Substitutions in an antibody against glutaredoxin S14

The target is the glutaredoxin domain of chloroplastic monothiol glutaredoxin-S14 from Arabidopsis thaliana: KDTLEKLVNSEKVVLFMKGTRDFPMCGFSNTVVQILKNLNVPFEDVNILENEMLRQGLKEYSNWPTFPQLYIGGEFFGGCDITLEAFKTGELQEEVEKAMCS

The starting binder is an antibody Fv with heavy and light variable domains: VH: QVQLVQSGAEVKKPGASVKVSCKASGYTFTDDNINWVRQAPRQGLEWMGMISPSSDETRYAQKFKDRVTMTRDTSTSTVYMELSSLRSEDTAVYYCAREFTTVTMPNVLDYWGQGTLVTVSS VL: DIVMTQTPLSLSVTPGQPASISCRSSESLSEGDALAFLYWYLHKPGQPPQLLIYLASNRASGVPDRFSGSGSGTDFTLKISRVEAEDVGVYYCMQNLEPPGTFGGGTKVEIK

Predicted complex (target, then binder):
């Protein structure tokens, strides 16, 4: 749990995903990568397929059963569906800008 | 214009290897992954694997994992697929395809090479 | 691996009549309603496969509006409202949610 707190706070935007930004292993993960790239957001990508303990710990930590999991300013923002919806409405850009300015 | 141009047809004997090239143009080569798909006579389409030109990472279908190697050369914008220990059932048309991804069009195999016929016969 | 099951194996259609092709996946290809990683291709002899539909229901550029896709989860359908001579070929559904990408077995469409 303390280790998870360090990871989610390691950068202002952290994406836990299947695969990496250059080699996504899941279309849902890839969609979030593309959203962040479209908004030109710096982010840390963490491949949970290589660490089962991390994968299971994050499900409990966020109370969210699937990946990707996007964290903004150390707070769980959502998975693919929530992130995509927020991108379409402009809400995601506002949340990212707040995190970057703090 | 996006183009994927493949090397020409090949005839091989069982046990040999074949290396098919796929030269990309009309887009930034390192932006998009390349997939390889084949079709044997009277059969459906079969995914073989994919390569990231930016990271050189690969993923292969389990069926081919021990016999296939995909590589790329960023200086020539070319990917290669090499299949070893050829058998008669490897006779097929081999296609490379660009996996184009945007927010609205994720994971799309949008442009395909013209295909390379590989014939394996004794 | 995600298994794609496509039916029927073939269709023989009178010109101008509708055609419908079913595709089922062994695992869900969608999460929510917006994204289903299901694609339809038409493969004509001597040509590479041609993209028709992406994300289950979106027509690719240049594809006539007589083609429509629908479905979510594990069940998907491609419909051709009026089959024309140029529509002859083998249709494939494909999932590209996760590697390995996998194709249905194909549906050959012919004109009677």
């Amino acid at each position: 749990k303390d280790t998870l707190e360090k990871l989610v706070n390691s950068e202002k935007v952290v994406l836990f995903m299947k695969g990496t930004r250059d080699f996504p292993m899941c279309g849902f993960s890839n969609t979030v990568v593309q959203i962040l790239k479209n908004l030109n957001v710096p982010f840390e990508d963490v491949n949970i397929l290589e660490n089962e303990m991390l994968r299971q710990g994050l499900k409990e930590y966020s109370n969210w059963p699937t990946f990707p999991q996007l964290y903004i300013g150390g707070e769980f923002f959502g998975g693919c569906d929530i992130t995509l919806e927020a991108f379409k409405t402009g809400e995601l850009q506002e949340e990212v800008e707040k995190a970057m300015c703090s | 214009q996006v183009q994927l141009v493949q090397s020409g047809a090949e005839v091989k004997k069982p046990g040999a290897s074949v290396k098919v090239s796929c030269k990309a143009s009309g887009y930034t080569f390192t932006d998009d992954n390349i997939n390889w798909v084949r079709q044997a006579p009277r059969q459906g389409l079969e995914w073989m694997g994919m390569i990231s030109p930016s990271s050189d990472e690969t993923r292969y279908a389990q069926k081919f994992k021990d016999r296939v190697t995909m590589t790329r050369d960023t200086s020539t914008s070319t990917v290669y697929m090499e299949l070893s220990s050829l058998r008669s059932e490897d006779t097929a048309v081999y296609y490379c395809a660009r996996e184009f991804t945007t927010v609205t069009m994720p994971n799309v195999l949008d442009y395909w090479g013209q295909g390379t016929l590989v014939t394996v016969s004794s | 691996d995600i298994v794609m099951t496509q039916t029927p194996l073939s269709l023989s259609v009178t010109p101008g009549q509708p055609a419908s092709i079913s595709c089922r996946s062994s695992e869900s290809l969608s999460e929510g309603d917006a994204l289903a990683f299901l694609y339809w291709y038409l493969h004509k002899p001597g040509q590479p496969p041609q993209l028709l539909i992406y994300l289950a229901s979106n027509r690719a550029s240049g594809v006539p509006d007589r083609f429509s896709g629908s479905g979510s989860g594990t069940d998907f359908t491609l419909k051709i409202s009026r089959v024309e001579a140029e529509d002859v070929g083998v249709y494939y559904c494909m999932q590209n949610l996760e590697p390995p990408g996998t194709f249905g077995g194909g549906t050959k469409v012919e004109i009677k």

Each chain is numbered sequentially, not by an antibody scheme. Binder residues are marked heavy or light, and all others belong to the target. The site includes a loop bearing Asp22, Phe23 and Met25, a helical stretch from Gly27 to Asn38, and further helical residues from Cys80 to Lys88.

Every structure and outcome here is computed, and none is measured. Each step is compared with the parent sequence, meaning the best design up to that point.

Problem 1. Heavy Thr58 grazes Phe23, light Leu97 lies against Phe28 and makes a backbone hydrogen bond with Gly27, and light Pro99 rests on Met25. True or false: combining heavy Thr58 to Met, light Leu97 to Thr and light Pro99 to Gln changes binding very little.

Solution. False; predicted binding deteriorates greatly, and the parent sequence stays. The three positions keep their contacts and light Gln99 adds a backbone hydrogen bond to Met25, so the contacts do not explain the drop. Losing leucine's nonpolar bulk or proline's rigidity may matter.

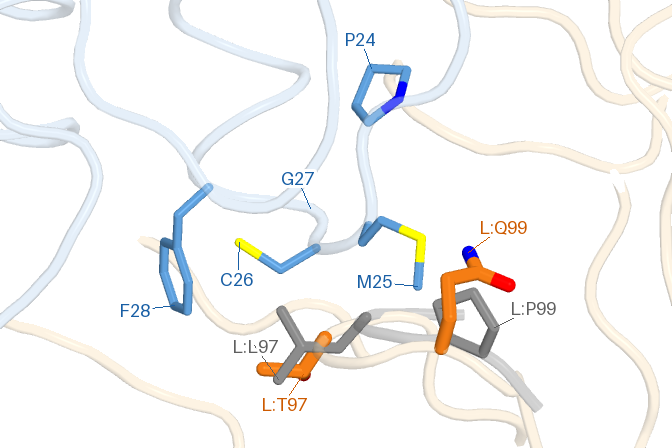
Light Leu97 to Thr and Pro99 to Gln near Met25, Gly27 and Phe28, with old side chains gray, new ones orange and target residues blue. The close-ups each come from a single predicted structure, whose polar contacts are dashed; the discussion ignores those that don't recur across predictions.

Problem 2. Light Leu35 contacts Phe28, Thr31 and Leu84, while light Glu98 hardly reaches Met25. If light Leu35 to Ala and light Glu98 to Met were adopted, would they be worth keeping?

Solution. No, predicted binding declines. Light Ala35 only brushes Phe28, and light Met98 remains peripheral. The likely cost is the hydrophobic surface that alanine is too short to cover.

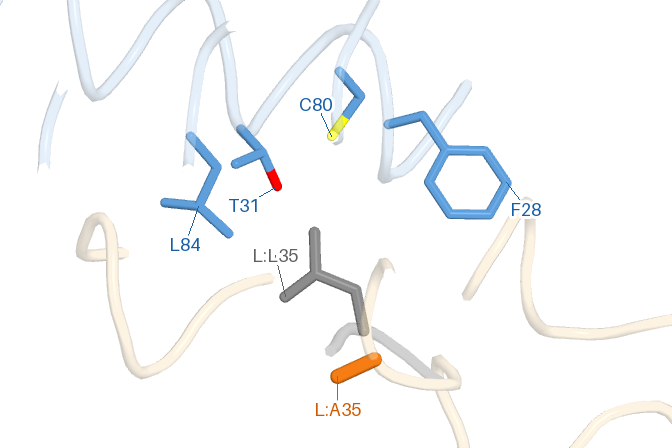
Light Leu35 to Ala beside Phe28, Thr31 and Leu84.

Problem 3. Heavy Pro106 has faint contact with Thr31, as does light Ala34 with Leu84. Would heavy Pro106 to Ile plus light Ala34 to Leu help or hurt the interaction?

Solution. They are predicted to help slightly, and both enter the parent sequence. Heavy Ile106 lies against Asn30 and Gln34, light Leu34 meets Leu84, and heavy Val103 gains Asn38. The larger side chains probably fill spare space, though their shares cannot be separated.

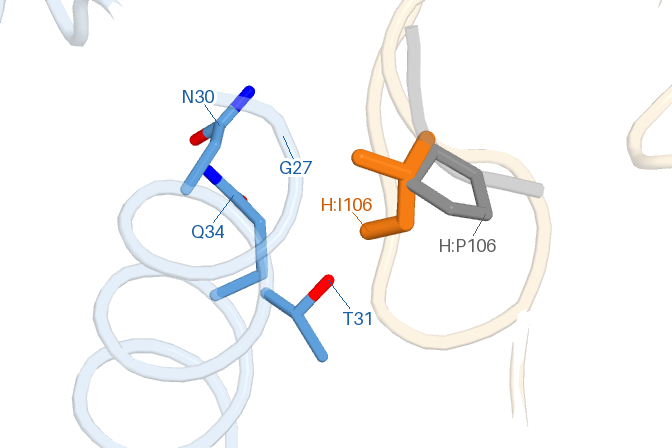
Heavy Pro106 to Ile beside Asn30, Thr31 and Gln34.

Problem 4. Heavy Val103 nestles among Gln34, Ile35, Asn38 and Phe87, and light Glu31 contacts Phe28. Should I expect heavy Val103 to Gly with light Glu31 to Ile to leave binding intact, or change it?

Solution. Expect a change for the worse; neither is kept. Light Ile31 reaches Phe28, Cys80 and Asp81, but heavy Gly103 has no lasting contact and heavy Ile106 loses Gln34. Vacating valine's partly hydrophobic niche probably outweighs any gain.

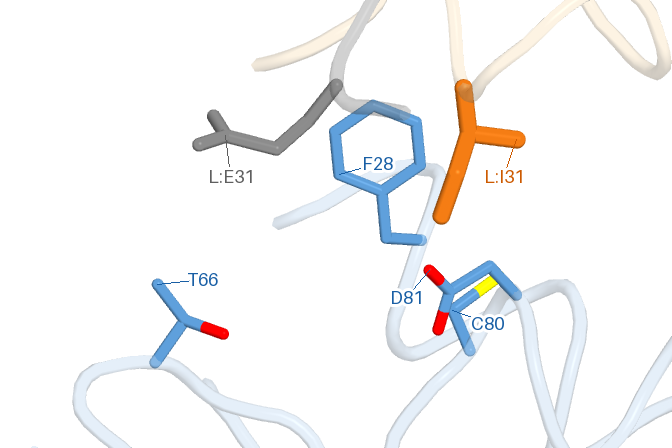
Light Glu31 to Ile near Phe28, Cys80 and Asp81.

Problem 5. Light Pro99 rests on Met25. True or false: light Pro99 to Ile changes binding very little.

Solution. True, as modelled, so proline stays. Isoleucine also contacts Met25, suggesting that another nonpolar side chain can serve without proline's ring.

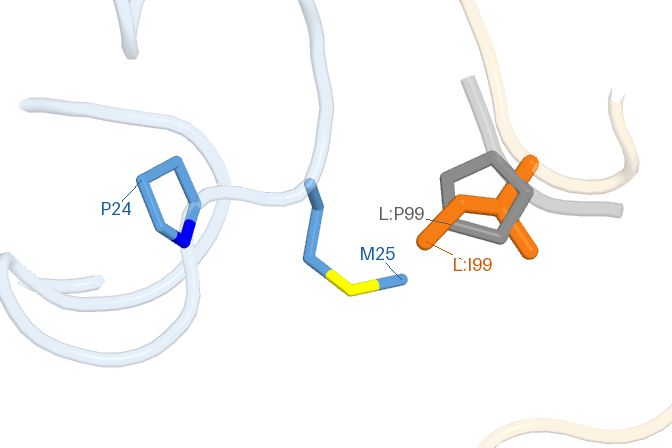
Light Pro99 to Ile beside Pro24 and Met25.

Problem 6. Heavy Ser55 skims Asp22. If heavy Ser55 to Thr were adopted, would it be worth keeping?

Solution. Not especially; predicted binding barely changes, and serine stays. Threonine is just as marginal to Asp22, so its extra methyl seems to have little to do.

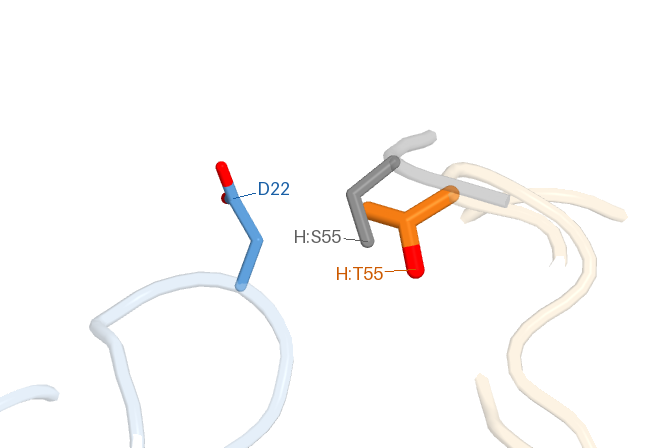
Heavy Ser55 to Thr near Asp22.

Problem 7. Heavy Asn33 lies against Phe23, while heavy Ser54 just reaches Asp22 and heavy Thr102 just reaches Gln34. Would the heavy substitutions Asn33 to Leu, Ser54 to Lys and Thr102 to Ser together help or hurt?

Solution. They help predicted binding, and all are carried forward. Heavy Lys54 forms a salt bridge with Asp22, heavy Leu33 keeps the Phe23 contact, and heavy Ser102 stays peripheral. Heavy Thr101 also regains a hydrogen bond to Asn30. The charge pairing is a plausible cause, but it is not tested alone.

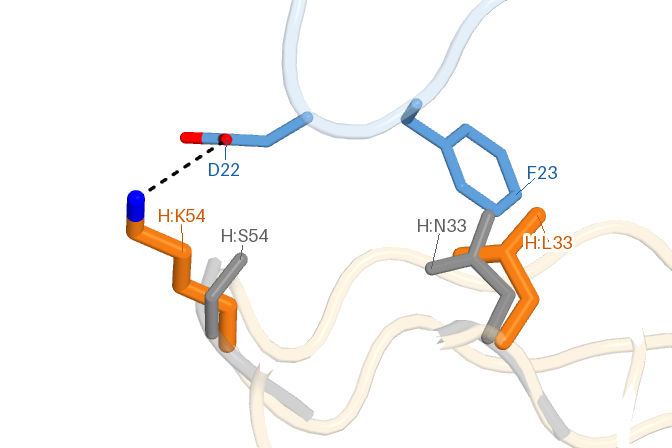
Heavy Asn33 to Leu and Ser54 to Lys beside Asp22 and Phe23.

Problem 8. Heavy Thr101 hydrogen bonds to Asn30 and leans on Gln34. Should I expect heavy Thr101 to Ser to leave binding intact, or change it?

Solution. Expect a change for the better; serine joins the parent sequence. Both contacts persist, so they offer no explanation. Without threonine's branching methyl, the hydroxyl may settle more easily against the helix.

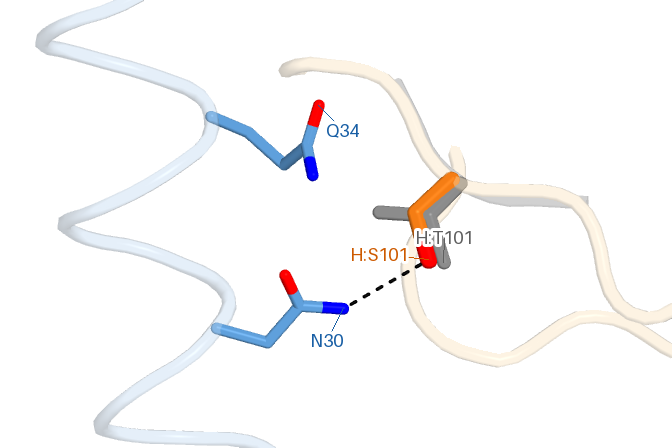
Heavy Thr101 to Ser beside Asn30 and Gln34.

Problem 9. Light Glu31 now touches Phe28 and Asp81, placing two negative charges close together. True or false: light Glu31 to Tyr changes binding very little.

Solution. True in the prediction, and glutamate stays. Tyrosine touches both residues without carrying a charge, while light Leu34 shifts from Leu84 to Glu85. The repulsion apparently costs little.

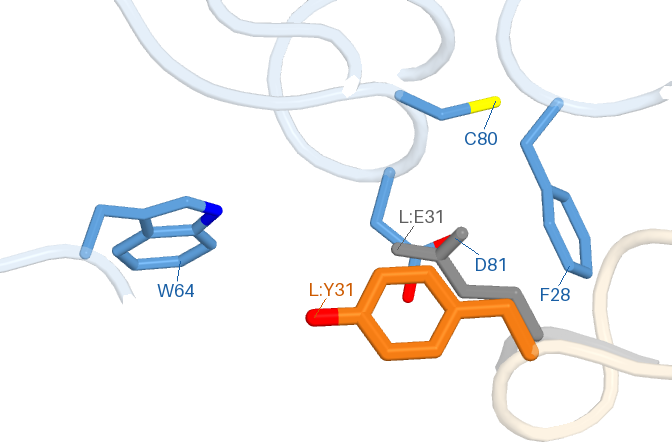
Light Glu31 to Tyr near Phe28, Trp64 and Asp81.

Problem 10. Heavy Thr104 has no stable target contact, whereas heavy Ile106 spans Asn30, Thr31 and Gln34. If heavy Thr104 to Leu and heavy Ile106 to Pro were adopted, would they be worth keeping?

Solution. Not especially; computed binding hardly moves, and neither is kept. Heavy Leu104 finds no partner, and heavy Pro106 only grazes Asn30 and Thr31. Isoleucine's extra contacts may therefore be worth little.

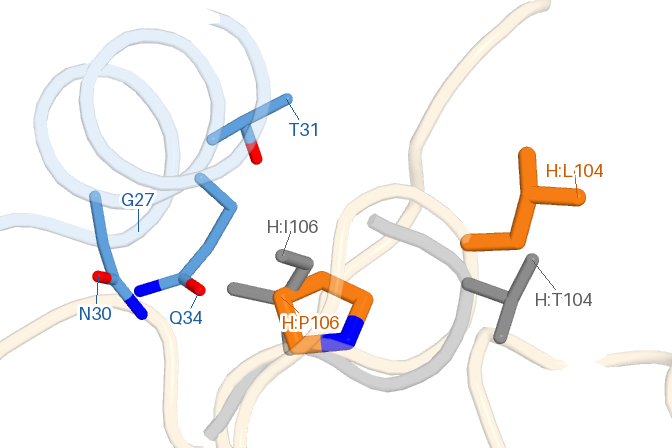
Heavy Ile106 to Pro and Thr104 to Leu, with Asn30, Thr31 and Gln34.

Problem 11. Heavy Asp56 makes no persistent contact with the target. Would heavy Asp56 to Gly help or hurt?

Solution. Neither, really, by prediction, so aspartate stays. Glycine makes no steady contact either. Heavy Ser52 loses its hydrogen bond to the Asp22 backbone, and light Leu34 and Leu35 lose Leu84, at no evident cost.

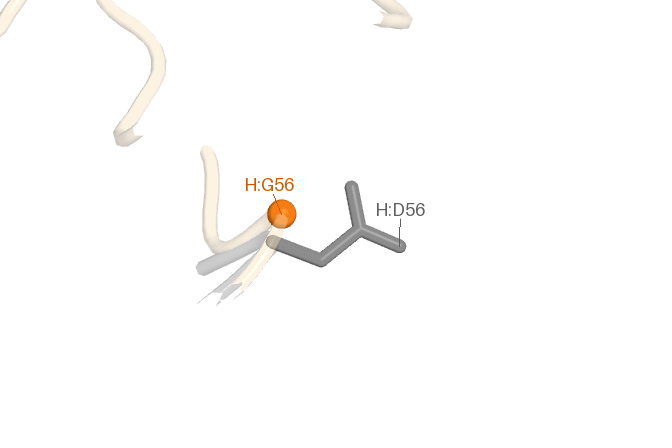
Heavy Asp56 to Gly, with no target residue near enough to draw.

Problem 12. Light Phe37 covers Gly27 and Phe28. Should I expect light Phe37 to Asn to leave binding intact, or change it?

Solution. Expect it to stay about intact; the parent sequence stands. Asparagine scarcely reaches either residue, but heavy Ile106 picks up Gly27 and light Leu34 picks up Phe28. These neighbours may compensate for the missing ring.

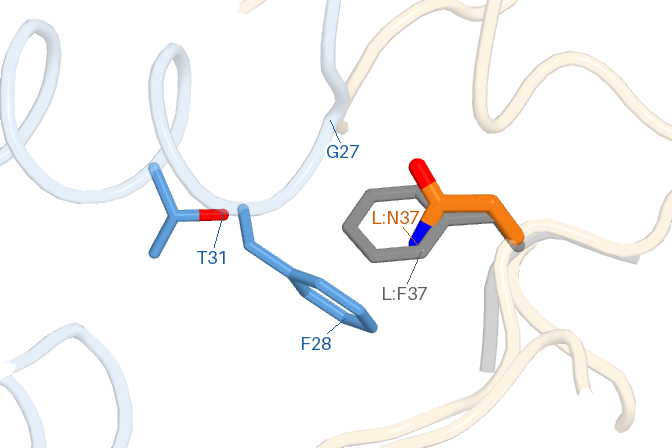
Light Phe37 to Asn beside Gly27, Phe28 and Thr31.

Problem 13. Heavy Lys54 pairs with Asp22, heavy Ser101 engages Asn30 and Gln34, and heavy Ser102 skims Gln34. True or false: combining the heavy substitutions Lys54 to Ser, Ser101 to Thr and Ser102 to Thr changes binding very little.

Solution. False; modelled binding deteriorates, and the reversals are dropped. The salt bridge disappears, while the threonines keep the serines' contacts. Step 8 already favors serine at heavy 101, so the loss cannot be assigned to the salt bridge alone.

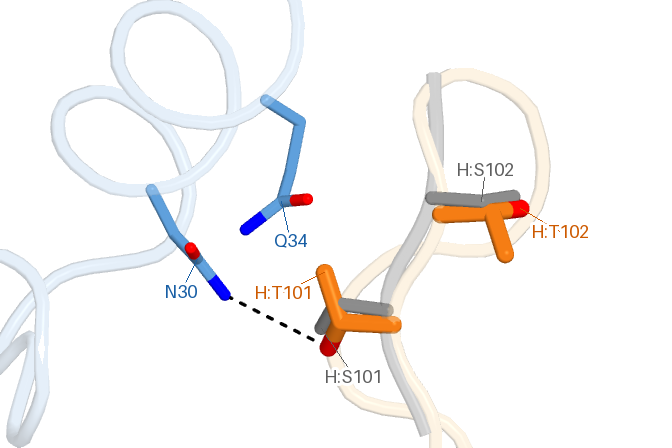
Heavy Ser101 to Thr and Ser102 to Thr near Asn30 and Gln34.

Problem 14. Heavy Val103 contacts Gln34, Ile35, Asn38 and Phe87, light Leu97 meets Gly27 and Phe28, and light Pro99 meets Met25. Would heavy Val103 to Phe, light Leu97 to Lys and light Pro99 to Ile be worth keeping as a set?

Solution. No, predicted binding declines. Heavy Phe103 loses Ile35, while the light positions keep their contacts. Since light Ile99 alone is neutral in step 5, suspicion falls on an oversized ring at heavy 103, a charge beside Phe28, or both.

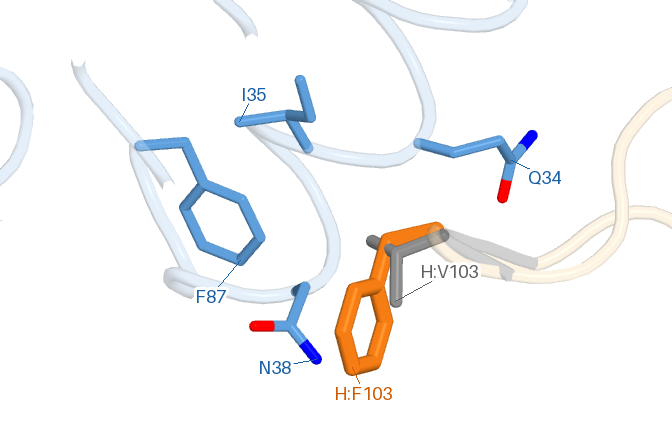
Heavy Val103 to Phe among Gln34, Ile35, Asn38 and Phe87.

Problem 15. Heavy Ile106 lies along Asn30, Thr31 and Gln34, and light Ser30 brushes Phe28. Would heavy Ile106 to Gln with light Ser30 to Lys help or hurt?

Solution. Neither, as computed, and the pair is set aside. Heavy Gln106 retains only Thr31, and light Lys30 stays marginal. As in step 10, heavy 106 appears tolerant.

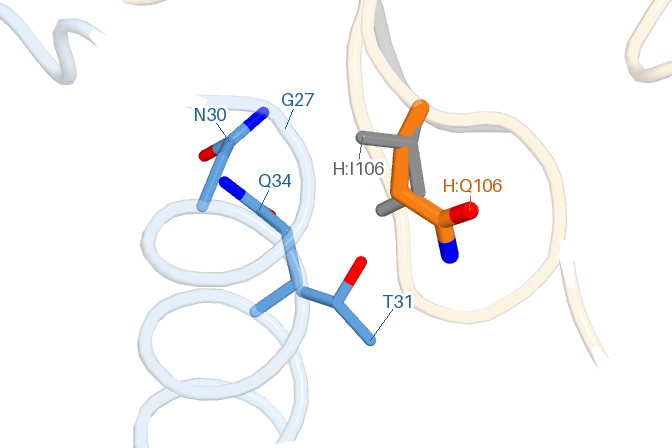
Heavy Ile106 to Gln beside Asn30, Thr31 and Gln34.

Problem 16. Heavy Ser101 hydrogen bonds to Asn30 and contacts Gln34, which heavy Ser102 only grazes. Should I expect heavy Ser101 to Asn with heavy Ser102 to Asn to leave binding intact, or change it?

Solution. Expect it to remain essentially intact, so the serines stay. The asparagines reproduce their contacts. Asparagine is larger than serine, so threonine's drawback at heavy 101 may be its branching next to the backbone more than its size.

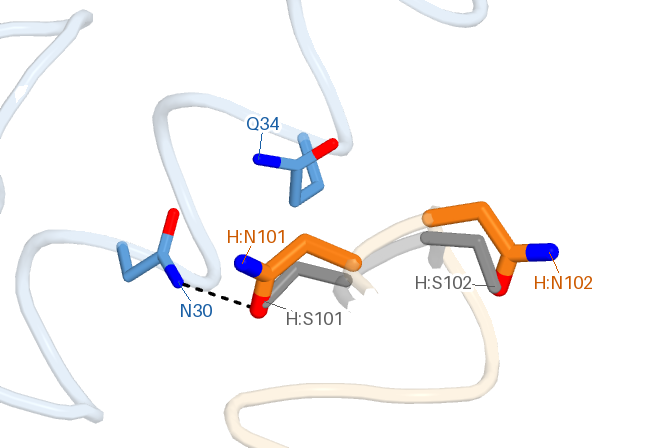
Heavy Ser101 to Asn and Ser102 to Asn near Asn30 and Gln34.

Problem 17. Heavy Leu33 rests on Phe23, and heavy Ser55 skirts Asp22 and Phe23. True or false: heavy Leu33 to Phe with heavy Ser55 to Thr changes binding very little.

Solution. True, by prediction, and neither is adopted. Heavy Phe33 reaches Pro24 as well as Phe23, and heavy Thr55 settles against Asp22. Heavy Ser52 loses its hydrogen bond, perhaps offsetting these gains.

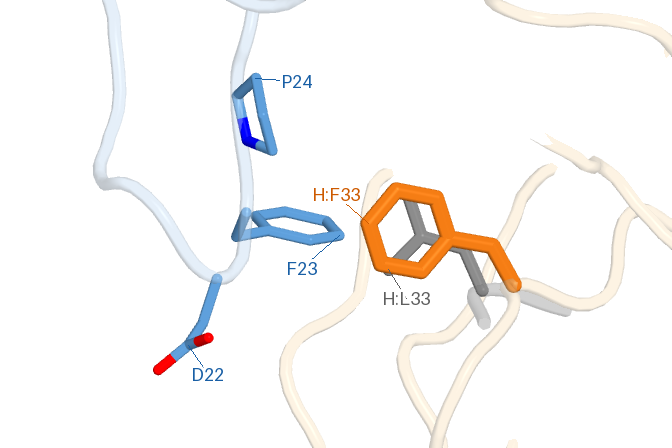
Heavy Leu33 to Phe beside Asp22, Phe23 and Pro24.

Problem 18. Heavy Leu33 offers Phe23 a nonpolar surface. If heavy Leu33 to Asn were adopted, would it be worth keeping?

Solution. Not especially; predicted binding is much the same, and leucine stays. Asparagine trades the Phe23 contact for a hydrogen bond to the Asp22 backbone. This suggests that leucine is not the main source of the gain in step 7.

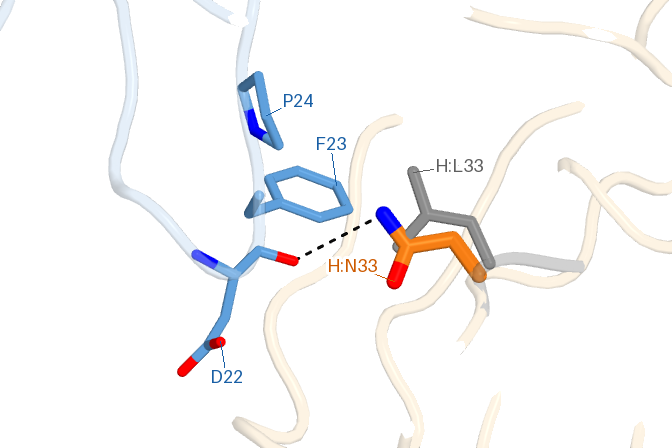
Heavy Leu33 to Asn beside Asp22, Phe23 and Pro24.

Problem 19. Heavy Leu33 still lies against Phe23. Would heavy Leu33 to Phe on its own help or hurt?

Solution. Neither, really, in the model, and the parent sequence stands. The ring again covers Phe23 and Pro24 while heavy Ser52 loses its bond to Asp22, apparently an even trade.

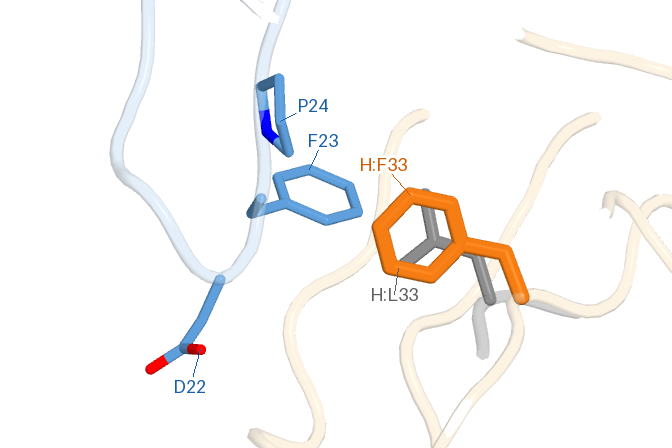
Heavy Leu33 to Phe near Asp22, Phe23 and Pro24.

The best design overall comes from step 8, and its predicted binding is far better than that of the start. It carries light Ala34 to Leu and the heavy substitutions Asn33 to Leu, Ser54 to Lys, Thr101 to Ser, Thr102 to Ser and Pro106 to Ile. Its interface is modelled with confidence.

Its sequence is: VH: QVQLVQSGAEVKKPGASVKVSCKASGYTFTDDLINWVRQAPRQGLEWMGMISPKSDETRYAQKFKDRVTMTRDTSTSTVYMELSSLRSEDTAVYYCAREFSSVTMINVLDYWGQGTLVTVSS VL: DIVMTQTPLSLSVTPGQPASISCRSSESLSEGDLLAFLYWYLHKPGQPPQLLIYLASNRASGVPDRFSGSGSGTDFTLKISRVEAEDVGVYYCMQNLEPPGTFGGGTKVEIK

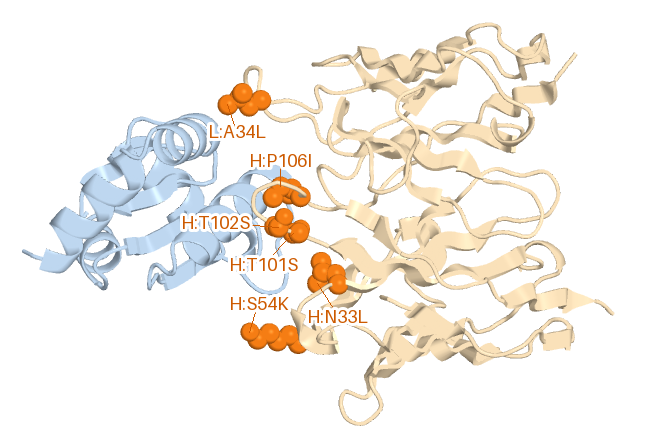
The whole final complex, with the target pale blue, the binder pale orange and side chains that differ from the start as orange spheres.

Along the target's helices, the predictions favor a small polar side chain at heavy 101 that hydrogen bonds to Asn30, as heavy Asn107 also does. Serine over threonine there is the only gain traced to a single substitution. They also appear to favor a compact hydrophobic residue at heavy 103 against Ile35 and Phe87, leucines at light 35 and perhaps light 34 near Leu84, and leucine at light 97 against Phe28, although this evidence comes from combined substitutions.

At the target's loop, the favored design surrounds Phe23 with heavy Leu33, Met50, Ser52, Glu57 and Arg59, and meets Met25 with a nonpolar residue at light 99. A positive charge at heavy 54 opposite Asp22 probably helps. Heavy 33, 55, 56 and 106 and light 31 and 37 accept some variation with little predicted effect, so extra contacts there need not bring a gain. The predictions caution against combinations that shorten light Leu35, remove or greatly enlarge the side chain of heavy Val103, or put a polar or charged residue in place of light Leu97.